Scientist: The target is a peroxiredoxin from Saccharibacter sp. 17.LH.SD, and the binder is a nanobody. Residues are numbered straight along each chain, not by an antibody scheme.
Target sequence: MMASSPLFLTLADASWQRAHYGFVLATSALSLGRPTLLFAGGYSVHVFSHTMQGLEGALATEELLRKNVPSLHDLREAFFALDGRAIACETGMKMAGLTPQELVEGVRSGGMIRFLTEVEDHPILAL
Starting nanobody: QVQLVESGGGSVQAGGSLRLSCAASGRTFSKYSMAWFRQAPGKERENVAVILPSVDITYYAESVKGRFTISRDNAKNTVYLQMNSLKPEDTAVYYCAAPGPGRRSVRTEGGLDYWGQGTQVTVSS

Structure prediction before any mutation:
């Protein structure tokens, strides 16, 4: 039996919509049994802060609920519940003014080399 | 505190079906992930299925994918595991489980704080 291939994702900017889609993709892959590692670079590190206030273009929670669309917070919780793994870029955190204490539980801070070491020769999906 | 009680186990011939139930009490059921685990004799407890509070997100271990279906009824605070096309390898004690407060993985035993007593499933060839 062949193991499910891993998914390696990067996010690179403050776009709420891009982050939301990235988590839809990540949680779907995890739901299918694919191990998933997400690297949040640049201002996308805000996706791992408690409030996500540094992300731009967010839809209101009430609007998402009305449209039956999961919130980014719900998708992030699903990601970790299904063993999603996350690295917040140290440089991105400095740019965003985030300290490690401001990250939600389960997120490691680290650099691109740590991410690439885990990726090895697998493809990376950059969003 | 959360209390979990499994039911629906029993003996069945290979190819048969069983439906397990897990009644939960103590907390708002709809806001929490729920998981089924199983432990066969001499083996470690393993995750079988997970259902999340988010819309339409479930997970299944590869060994049961396509044969087992996890579902929940929030009005009854109950999680179900429909097990079809049962094989002797599915013989185990089945447990439902729930995480405690905080962010926890629900695919690993260490991420789950509340466990039922288990229900035996035996599949004979």
């Amino acid at each position: 039996m062949m193991a499910s291939s891993p998914l390696f994702l990067t996010l690179a900017d403050a776009s709420w919509q891009r982050a939301h889609y990235g988590f839809v993709l990540a949680t779907s892959a995890l739901s299918l049994g694919r191990p998933t590692l997400l690297f949040a670079g640049g201002y996308s590190v805000h996706v791992f802060s408690h409030t996500m206030q540094g992300l731009e273009g967010a839809l209101a929670t009430e609007e998402l609920l009305r449209k039956n669309v999961p919130s980014l917070h719900d998708l992030r919780e699903a990601f970790f519940a299904l063993d999603g793994r996350a690295i917040a870029c140290e440089t991105g955190m400095k740019m965003a003014g985030l300290t490690p204490q401001e990250l939600v539980e389960g997120v490691r801070s680290g650099g691109m080399i740590r991410f690439l070491t885990e990726v090895e020769d697998h493809p990376i999906l950059a969003l | 505190q959360v209390q979990l009680v499994e039911s629906g186990g029993g003996s069945v011939q290979a190819g048969g079906s069983l439906r397990l139930s897990c009644a939960a009490s103590g907390r708002t059921f709809s806001k929490y992930s729920m998981a089924w685990f199983r432990q066969a004799p001499g083996k470690e407890r393993e995750n079988v299925a997970v259902i999340l509070p988010s819309v339409d997100i479930t997970y299944y271990a590869e060994s049961v994918k396509g044969r087992f279906t996890i579902s929940r009824d929030n009005a009854k605070n109950t999680v179900y595991l429909q097990m079809n096309s049962l094989k002797p390898e599915d013989t185990a004690v089945y447990y439902c489980a729930a995480p405690g407060p905080g962010r926890r993985s629900v695919r690993t035993e260490g991420g789950l704080d509340y466990w039922g007593q288990g229900t035996q499933v035996t599949v004979s060839s």
How does the starting design sit?

Colleague: Its CDR2 and CDR3 loops cover two target helix stretches, around Thr27 to Leu32 and Asp74 to Leu82, plus nearby loops. In CDR2, Leu52 lies against the target's Ala78 and Leu82, and Tyr59 against Ser31 and Leu82. Framework residue Lys65 hydrogen-bonds to the backbone of target Leu32. In CDR3, Arg103 pairs with Glu77 but sits close to the like-charged Arg76, Ser105 hydrogen-bonds to Asp83, Val106 makes a backbone-to-backbone hydrogen bond with Ala81, and Arg107 rests on Leu82. Nothing here is measured: the complexes are computer models, and the binding effects are predictions made by scoring them.

Scientist: Take Val50Ala first. Val50 is in CDR2 and only grazes the target's Leu82. What does trimming it do?

Colleague: The mutant ranks level with the parent, which stays as it is. Ala50 has no lasting contact with the target. Since Val50 offers so little to begin with, a smaller side chain probably gives up little.

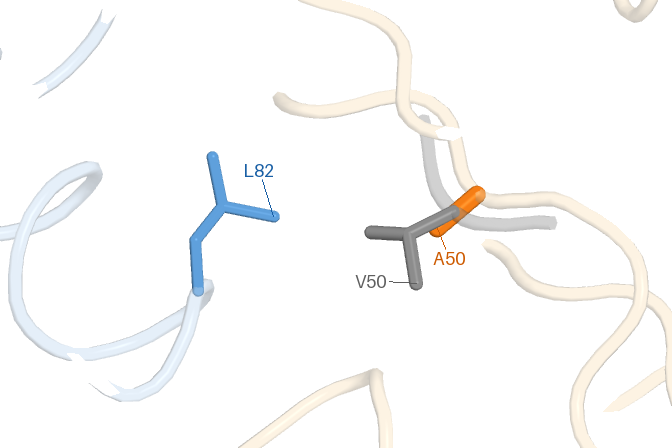
Close-up of Val50Ala, with the old side chain in gray, the new one in orange and target residue Leu82 in blue. Throughout, dashed lines are the polar contacts of just the one model drawn; the text counts only contacts that most of the models share.

Scientist: The next mutant carries two swaps, Thr58Val in CDR2 and Arg107Ile in CDR3. Thr58 lightly touches the target's Ser31, while Arg107 lies against Leu82. How does the pair fare?

Colleague: It is predicted to bind far worse, so the parent is unchanged. The model no longer settles on a convincing pose, which leaves no new contacts to interpret. Both swaps replace a polar side chain with a greasy one, but they are made together, so the fault can't be pinned on either.

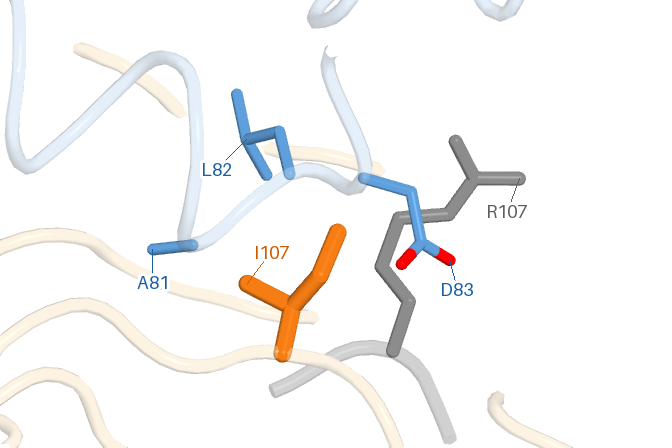
Close-up of Arg107Ile, the mutant laid onto the earlier design's pose, with target residues Ala81, Leu82 and Asp83.

Scientist: Now Ile57Leu, also in CDR2. Ile57 makes only glancing contact with Thr27, Leu75, Ala78 and Leu82 of the target. Does moving the branch point matter?

Colleague: This mutant comes out ahead in the prediction and becomes the parent. Leu57 settles against Thr27 and Ser31, and neighboring Val55 gains contact with Leu75 and Ala78. Leucine is the same size but differently shaped, so a better fit is the likely reason.

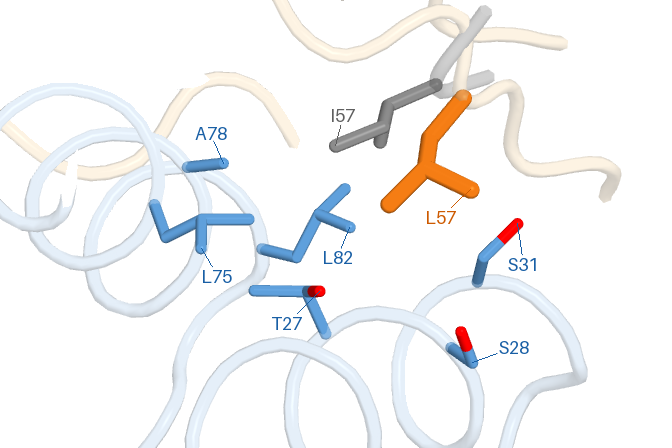
Close-up of Ile57Leu, with target residues Thr27, Ser28, Ser31, Leu75, Ala78 and Leu82.

Scientist: With Leu57 in place, consider Ser105Lys in CDR3. Ser105 hydrogen-bonds to the target's Asp83. Can a long, positive side chain replace it?

Colleague: The two rank about equal, and the parent stays. Lys105 loses the hydrogen bond and only skims Phe80, Ala81 and Asp83. Elsewhere, the binder's Glu62 lets go of the target's Met1. Lysine's positive charge near the negative Asp83 may make up for the lost bond.

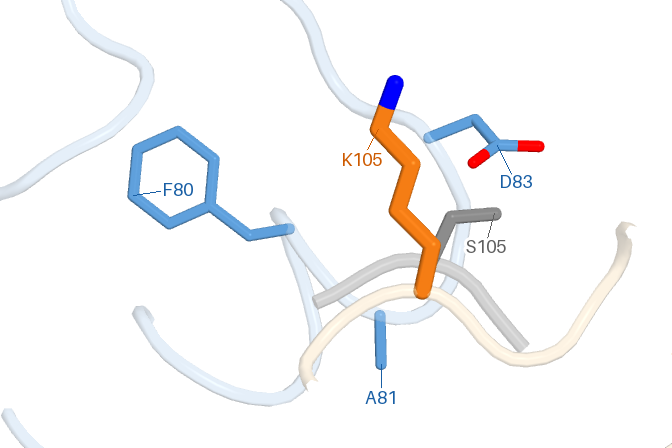
Close-up of Ser105Lys, with target residues Phe80, Ala81 and Asp83.

Scientist: Another double mutant: Val55Arg in CDR2 with Arg104His in CDR3. Val55 nestles among the target's Pro70, Asp74, Leu75 and Ala78, and Arg104 brushes Phe80 and Ala81. What happens?

Colleague: It is expected to be a far weaker binder, and the parent is kept. On paper the new side chains look busy: Arg55 forms a salt bridge with Asp74, hydrogen-bonds to the backbone of Val69 and touches Leu65, while His104 reaches Phe80 and Glu105. But the whole pose shifts, and Leu52 loses Leu82 while Leu57 loses Thr27. The new polar contacts probably don't repay that lost greasy packing, though the pair doesn't show which swap is responsible.

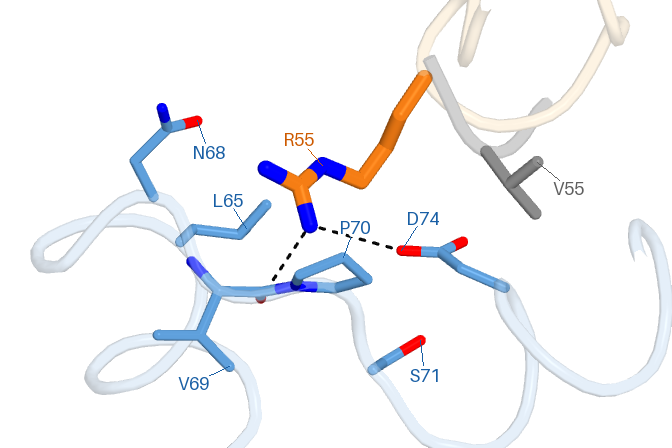
Close-up of Val55Arg, the old binder laid onto the new pose, with target residues Leu65, Asn68, Val69, Pro70, Ser71 and Asp74.

Scientist: What about Val106Trp, in CDR3? Val106 rests on the target's Ala81 and shares a backbone-to-backbone hydrogen bond with it.

Colleague: The mutant ranks far worse, so Val106 remains. No trustworthy pose comes out of the model. Tryptophan is much bulkier than valine, and there may simply be no room for it where the two backbones run so close.

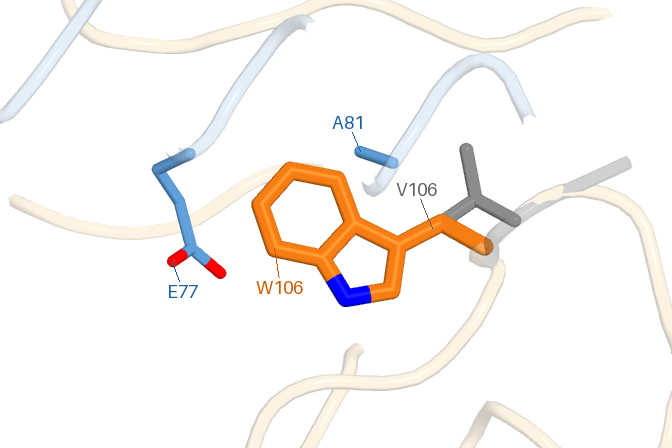
Close-up of Val106Trp, with target residues Glu77 and Ala81.

Scientist: Back to position 105, with Ser105Ala. It removes the side-chain hydroxyl from a residue that hydrogen-bonds to Asp83. Is that tolerated?

Colleague: The mutant is predicted to bind worse, and the parent holds. Ala105 merely grazes Phe80, Ala81 and Asp83. Arg104 also drifts near the like-charged Arg76 of the target, and Tyr59 loses Gly33. The missing hydrogen bond is the likeliest cause, as alanine's side chain can't form one.

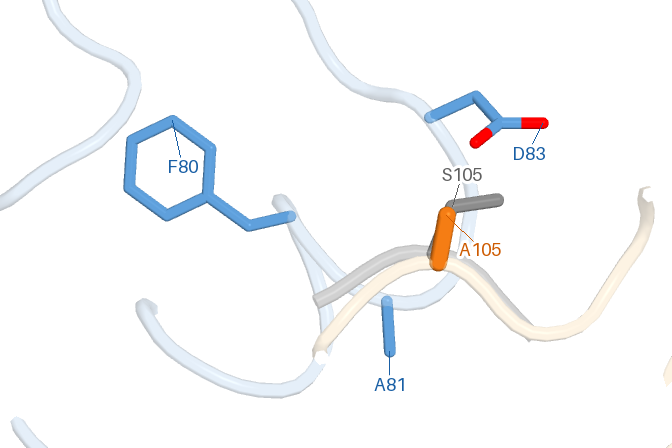
Close-up of Ser105Ala, with target residues Phe80, Ala81 and Asp83.

Scientist: Then Arg103His, in CDR3. In the starting design Arg103 engages Glu77 but crowds Arg76. What does it do in the current parent, and what does histidine change?

Colleague: In the current parent, Arg103 has no lasting contact with the target at all. The histidine mutant ranks better and becomes the new parent. His103 lies against Phe80 and Val104, and Tyr59 picks up Leu82. A flat aromatic ring probably suits Phe80, and it carries less positive charge toward Arg76.

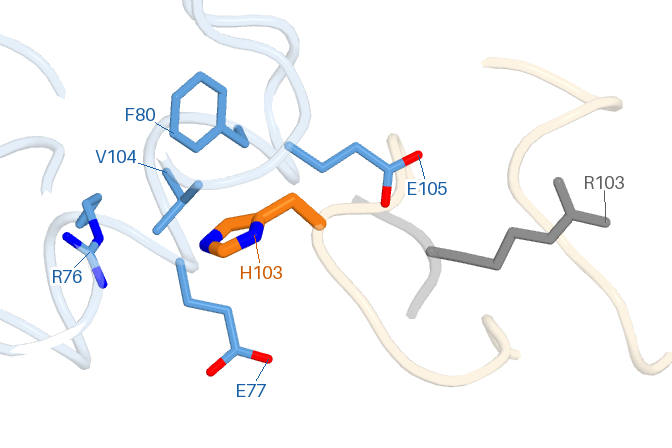
Close-up of Arg103His, the old binder laid onto the new pose, with target residues Arg76, Glu77, Phe80, Val104 and Glu105.

Scientist: On that parent, try Ser105Leu. Ser105 still hydrogen-bonds to Asp83. Could a greasy side chain use Phe80 and Ala81 instead?

Colleague: The prediction says no: this mutant comes out far behind, and the parent is unchanged. The model finds no dependable pose. Leucine can't hydrogen-bond to Asp83, and it places a bulky greasy group beside a charged residue, which likely costs it.

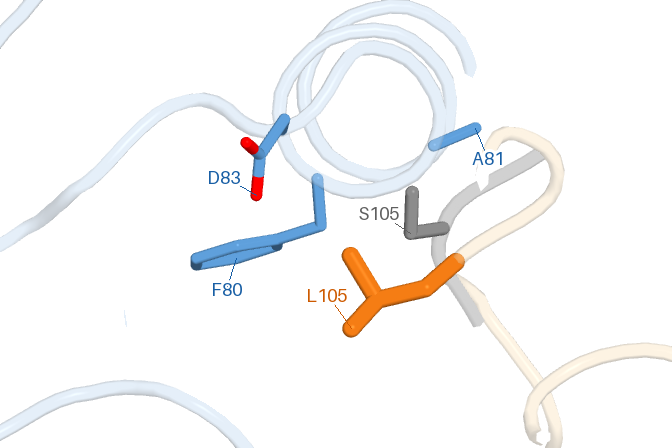
Close-up of Ser105Leu, with target residues Phe80, Ala81 and Asp83.

Scientist: Next, two swaps together: Ser54Lys in CDR2 and Ser105Asn in CDR3. Ser54 sits against the target's Asp74, and Ser105 bonds to Asp83. How do they do as a pair?

Colleague: The pair is expected to be a stronger binder, and both swaps carry forward. Lys54 keeps touching Asp74 and adds a salt bridge to it. Asn105 keeps the hydrogen bond to Asp83 and also lies against it. Val50 gains Leu82, while Tyr59 loses Leu82 and Arg107 loses a salt bridge with Asp83. Opposite charges at 54 and a longer polar side chain at 105 both make sense, but nothing separates their shares.

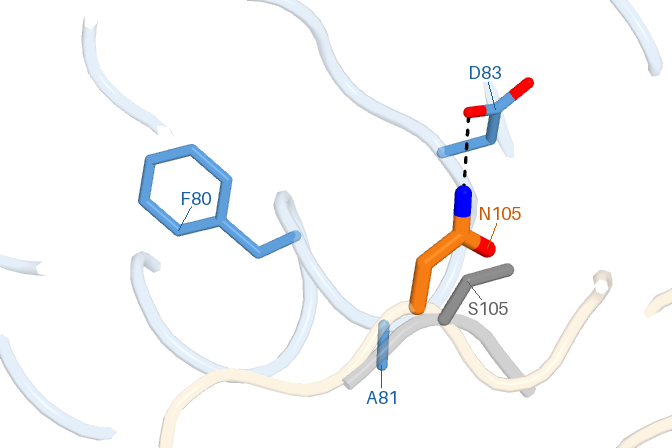
Close-up of Ser105Asn, with target residues Phe80, Ala81 and Asp83.

Scientist: So the parent now has Lys54, Leu57, His103 and Asn105. What of Ser33His in CDR1, where Ser33 just grazes the target's Ala81?

Colleague: It ranks better, and His33 joins the parent. The contacts are still light, though they now spread over Glu77, Ala78 and Ala81, and Tyr59 regains Leu82. Histidine's larger side chain probably reaches more of the helix, but such faint contacts explain the gain only in part.

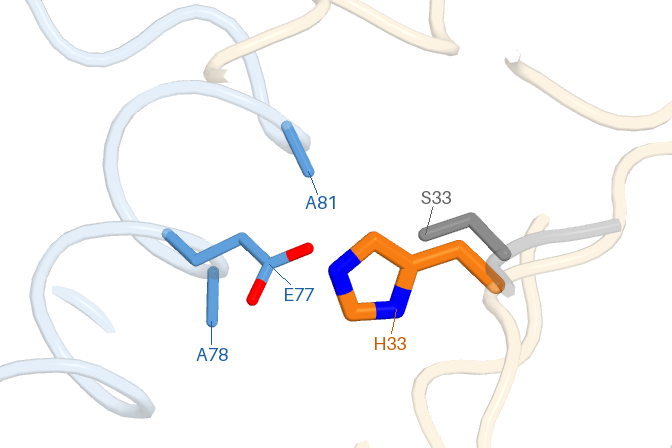
Close-up of Ser33His, with target residues Glu77, Ala78 and Ala81.

Scientist: Consider Leu52Ile in CDR2. Leu52 lies on Ala78 and Leu82. Does the shape of the side chain matter here as it seems to at 57?

Colleague: Apparently not: the mutant and the parent come out even, so Leu52 stays. Ile52 covers the same Ala78 and Leu82. His33 gains a hydrogen bond and closer contact with Glu77, while Tyr59 loses Leu82. Two greasy side chains of equal size seem interchangeable here.

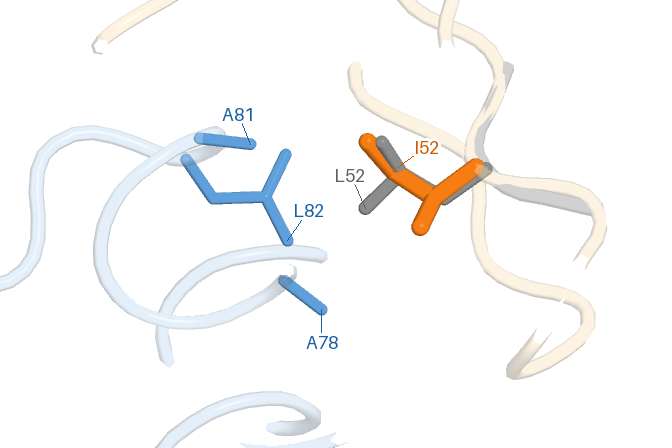
Close-up of Leu52Ile, with target residues Ala78, Ala81 and Leu82.

Scientist: Now Val55Ile with Val106Trp. Val55 fills the spot by Pro70, Asp74, Leu75 and Ala78, and Val106 has its backbone bond and packing at Ala81. Does the new background change the picture for tryptophan?

Colleague: No. The double mutant is predicted to bind far worse, and the parent stands. Again there is no reliable pose. Trp106 alone gave the same result earlier, so it is probably enough to explain this one; Ile55 remains unjudged.

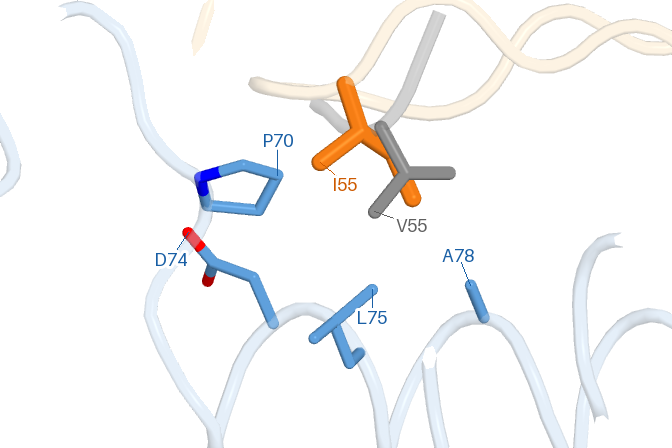
Close-up of Val55Ile, with target residues Pro70, Asp74, Leu75 and Ala78.

Scientist: What about Tyr59Leu, in CDR2? Tyr59 rests against the target's Gly33 and Leu82.

Colleague: The mutant comes out behind in the prediction, so the tyrosine stays. Leu59 does touch Ser31 and Leu82. Around it, though, Val50 loses Leu82, Thr58 loses its backbone's hydrogen bond to Ser31, and Lys65 loses its bond to the backbone of Leu32. Leucine lacks tyrosine's broad ring, and the neighbors probably depend on that bulk.

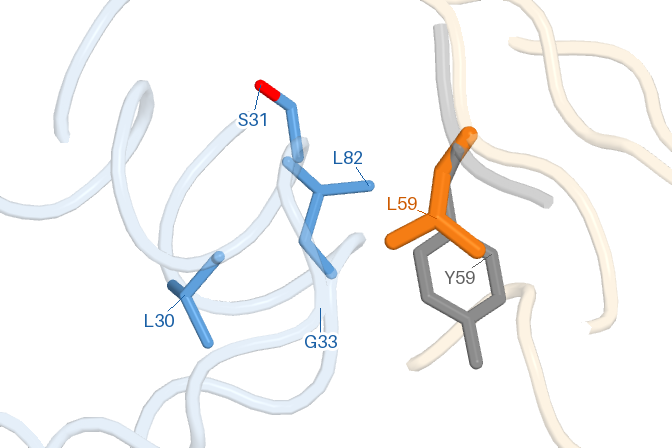
Close-up of Tyr59Leu, with target residues Leu30, Ser31, Gly33 and Leu82.

Scientist: And a pair of phenylalanines, Leu52Phe in CDR2 and Arg104Phe in CDR3? Leu52 covers Ala78 and Leu82, and Arg104 skims Phe80 and Ala81.

Colleague: That mutant ranks far worse, and the parent is kept. Phe52 sits on Ala81 and Leu82 but leaves Ala78, and Phe104 only skims Ala81. Val50 loses Leu82, and His103 loses both its hydrogen bond to Arg76 and its packing there. The added bulk may push neighbors out of place, but which ring does so is unresolved.

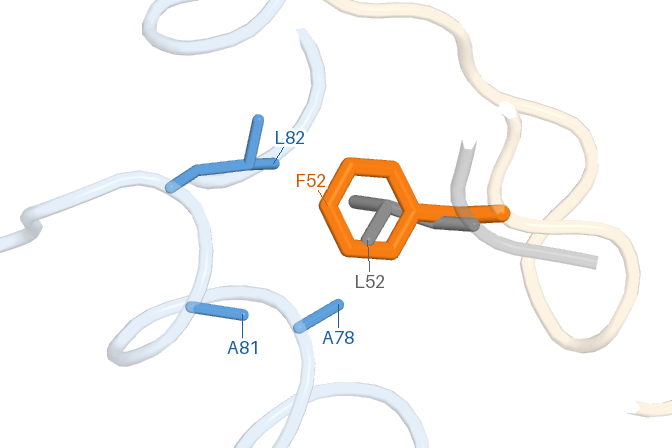
Close-up of Leu52Phe, with target residues Ala78, Ala81 and Leu82.

Scientist: Then Asn105Met. Asn105 both hydrogen-bonds to Asp83 and lies against it. What does methionine do?

Colleague: It is expected to be a weaker binder, so Asn105 stays. Met105 only brushes Phe80, Ala81 and Asp83. Arg107 gains a salt bridge with Asp83, but Val50 loses Leu82 and His103 loses its hydrogen bond to Arg76. Methionine is similar in length but can't replace asparagine's hydrogen bond, the likely reason for the drop.

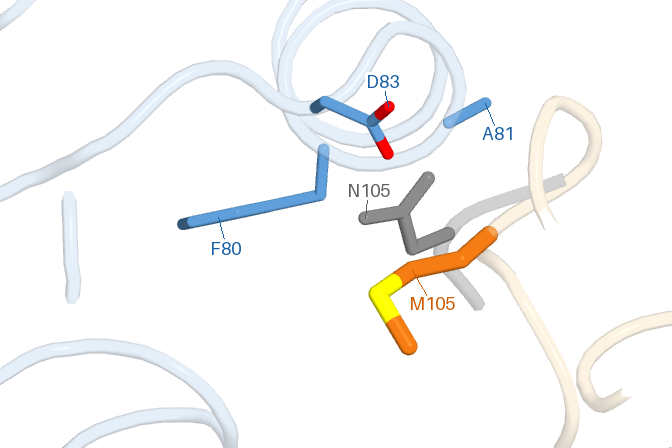
Close-up of Asn105Met, with target residues Phe80, Ala81 and Asp83.

Scientist: Which design is best overall, then?

Colleague: The parent from Ser33His, which carries His33, Lys54, Leu57, His103 and Asn105. It is predicted to bind far better than the starting design, with a confidently modelled interface. In this final model, Lys54 touches Asp74 and forms its salt bridge with Glu77.
Final design: QVQLVESGGGSVQAGGSLRLSCAASGRTFSKYHMAWFRQAPGKERENVAVILPKVDLTYYAESVKGRFTISRDNAKNTVYLQMNSLKPEDTAVYYCAAPGPGHRNVRTEGGLDYWGQGTQVTVSS

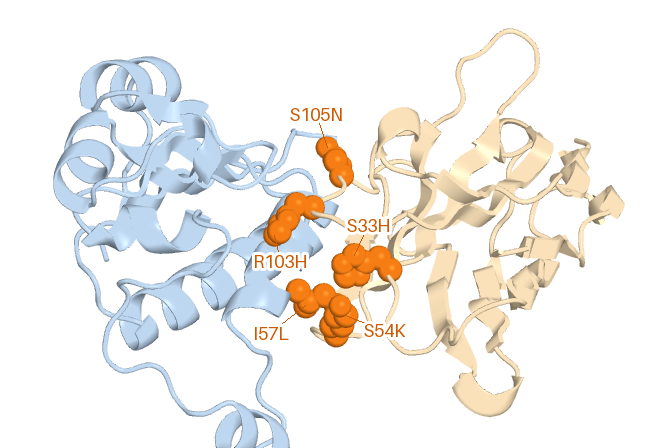
The whole final complex, target in pale blue and binder in pale orange, with the side chains that differ from the start shown as orange spheres.

Scientist: What does this target want from a binder?

Colleague: The predictions favor a greasy CDR2 face against the helices: leucine or isoleucine at 52, valine at 55, leucine at 57, and a broad tyrosine at 59. At 54, lysine suits the acidic pair Asp74 and Glu77, though it was only tried alongside Asn105. In CDR3, they favor histidine at 103, near Phe80 and Arg76, and a small valine at 106, against Ala81. Position 105 wants a polar side chain facing Asp83: serine works, lysine matches it, and asparagine looks best, with its credit shared with Lys54. Histidine at 33 helps for reasons only partly visible, and position 50 tolerates trimming.

Scientist: And what should a designer avoid?

Colleague: Tryptophan at 106, and alanine, leucine or methionine at 105, where the hydrogen bond to Asp83 is lost. Be wary of arginine at 55, phenylalanine at 52, changes at 104, and losing Thr58 or Arg107; those were tested only in pairs, so the blame is shared. Whether any of these designs truly binds is still unknown.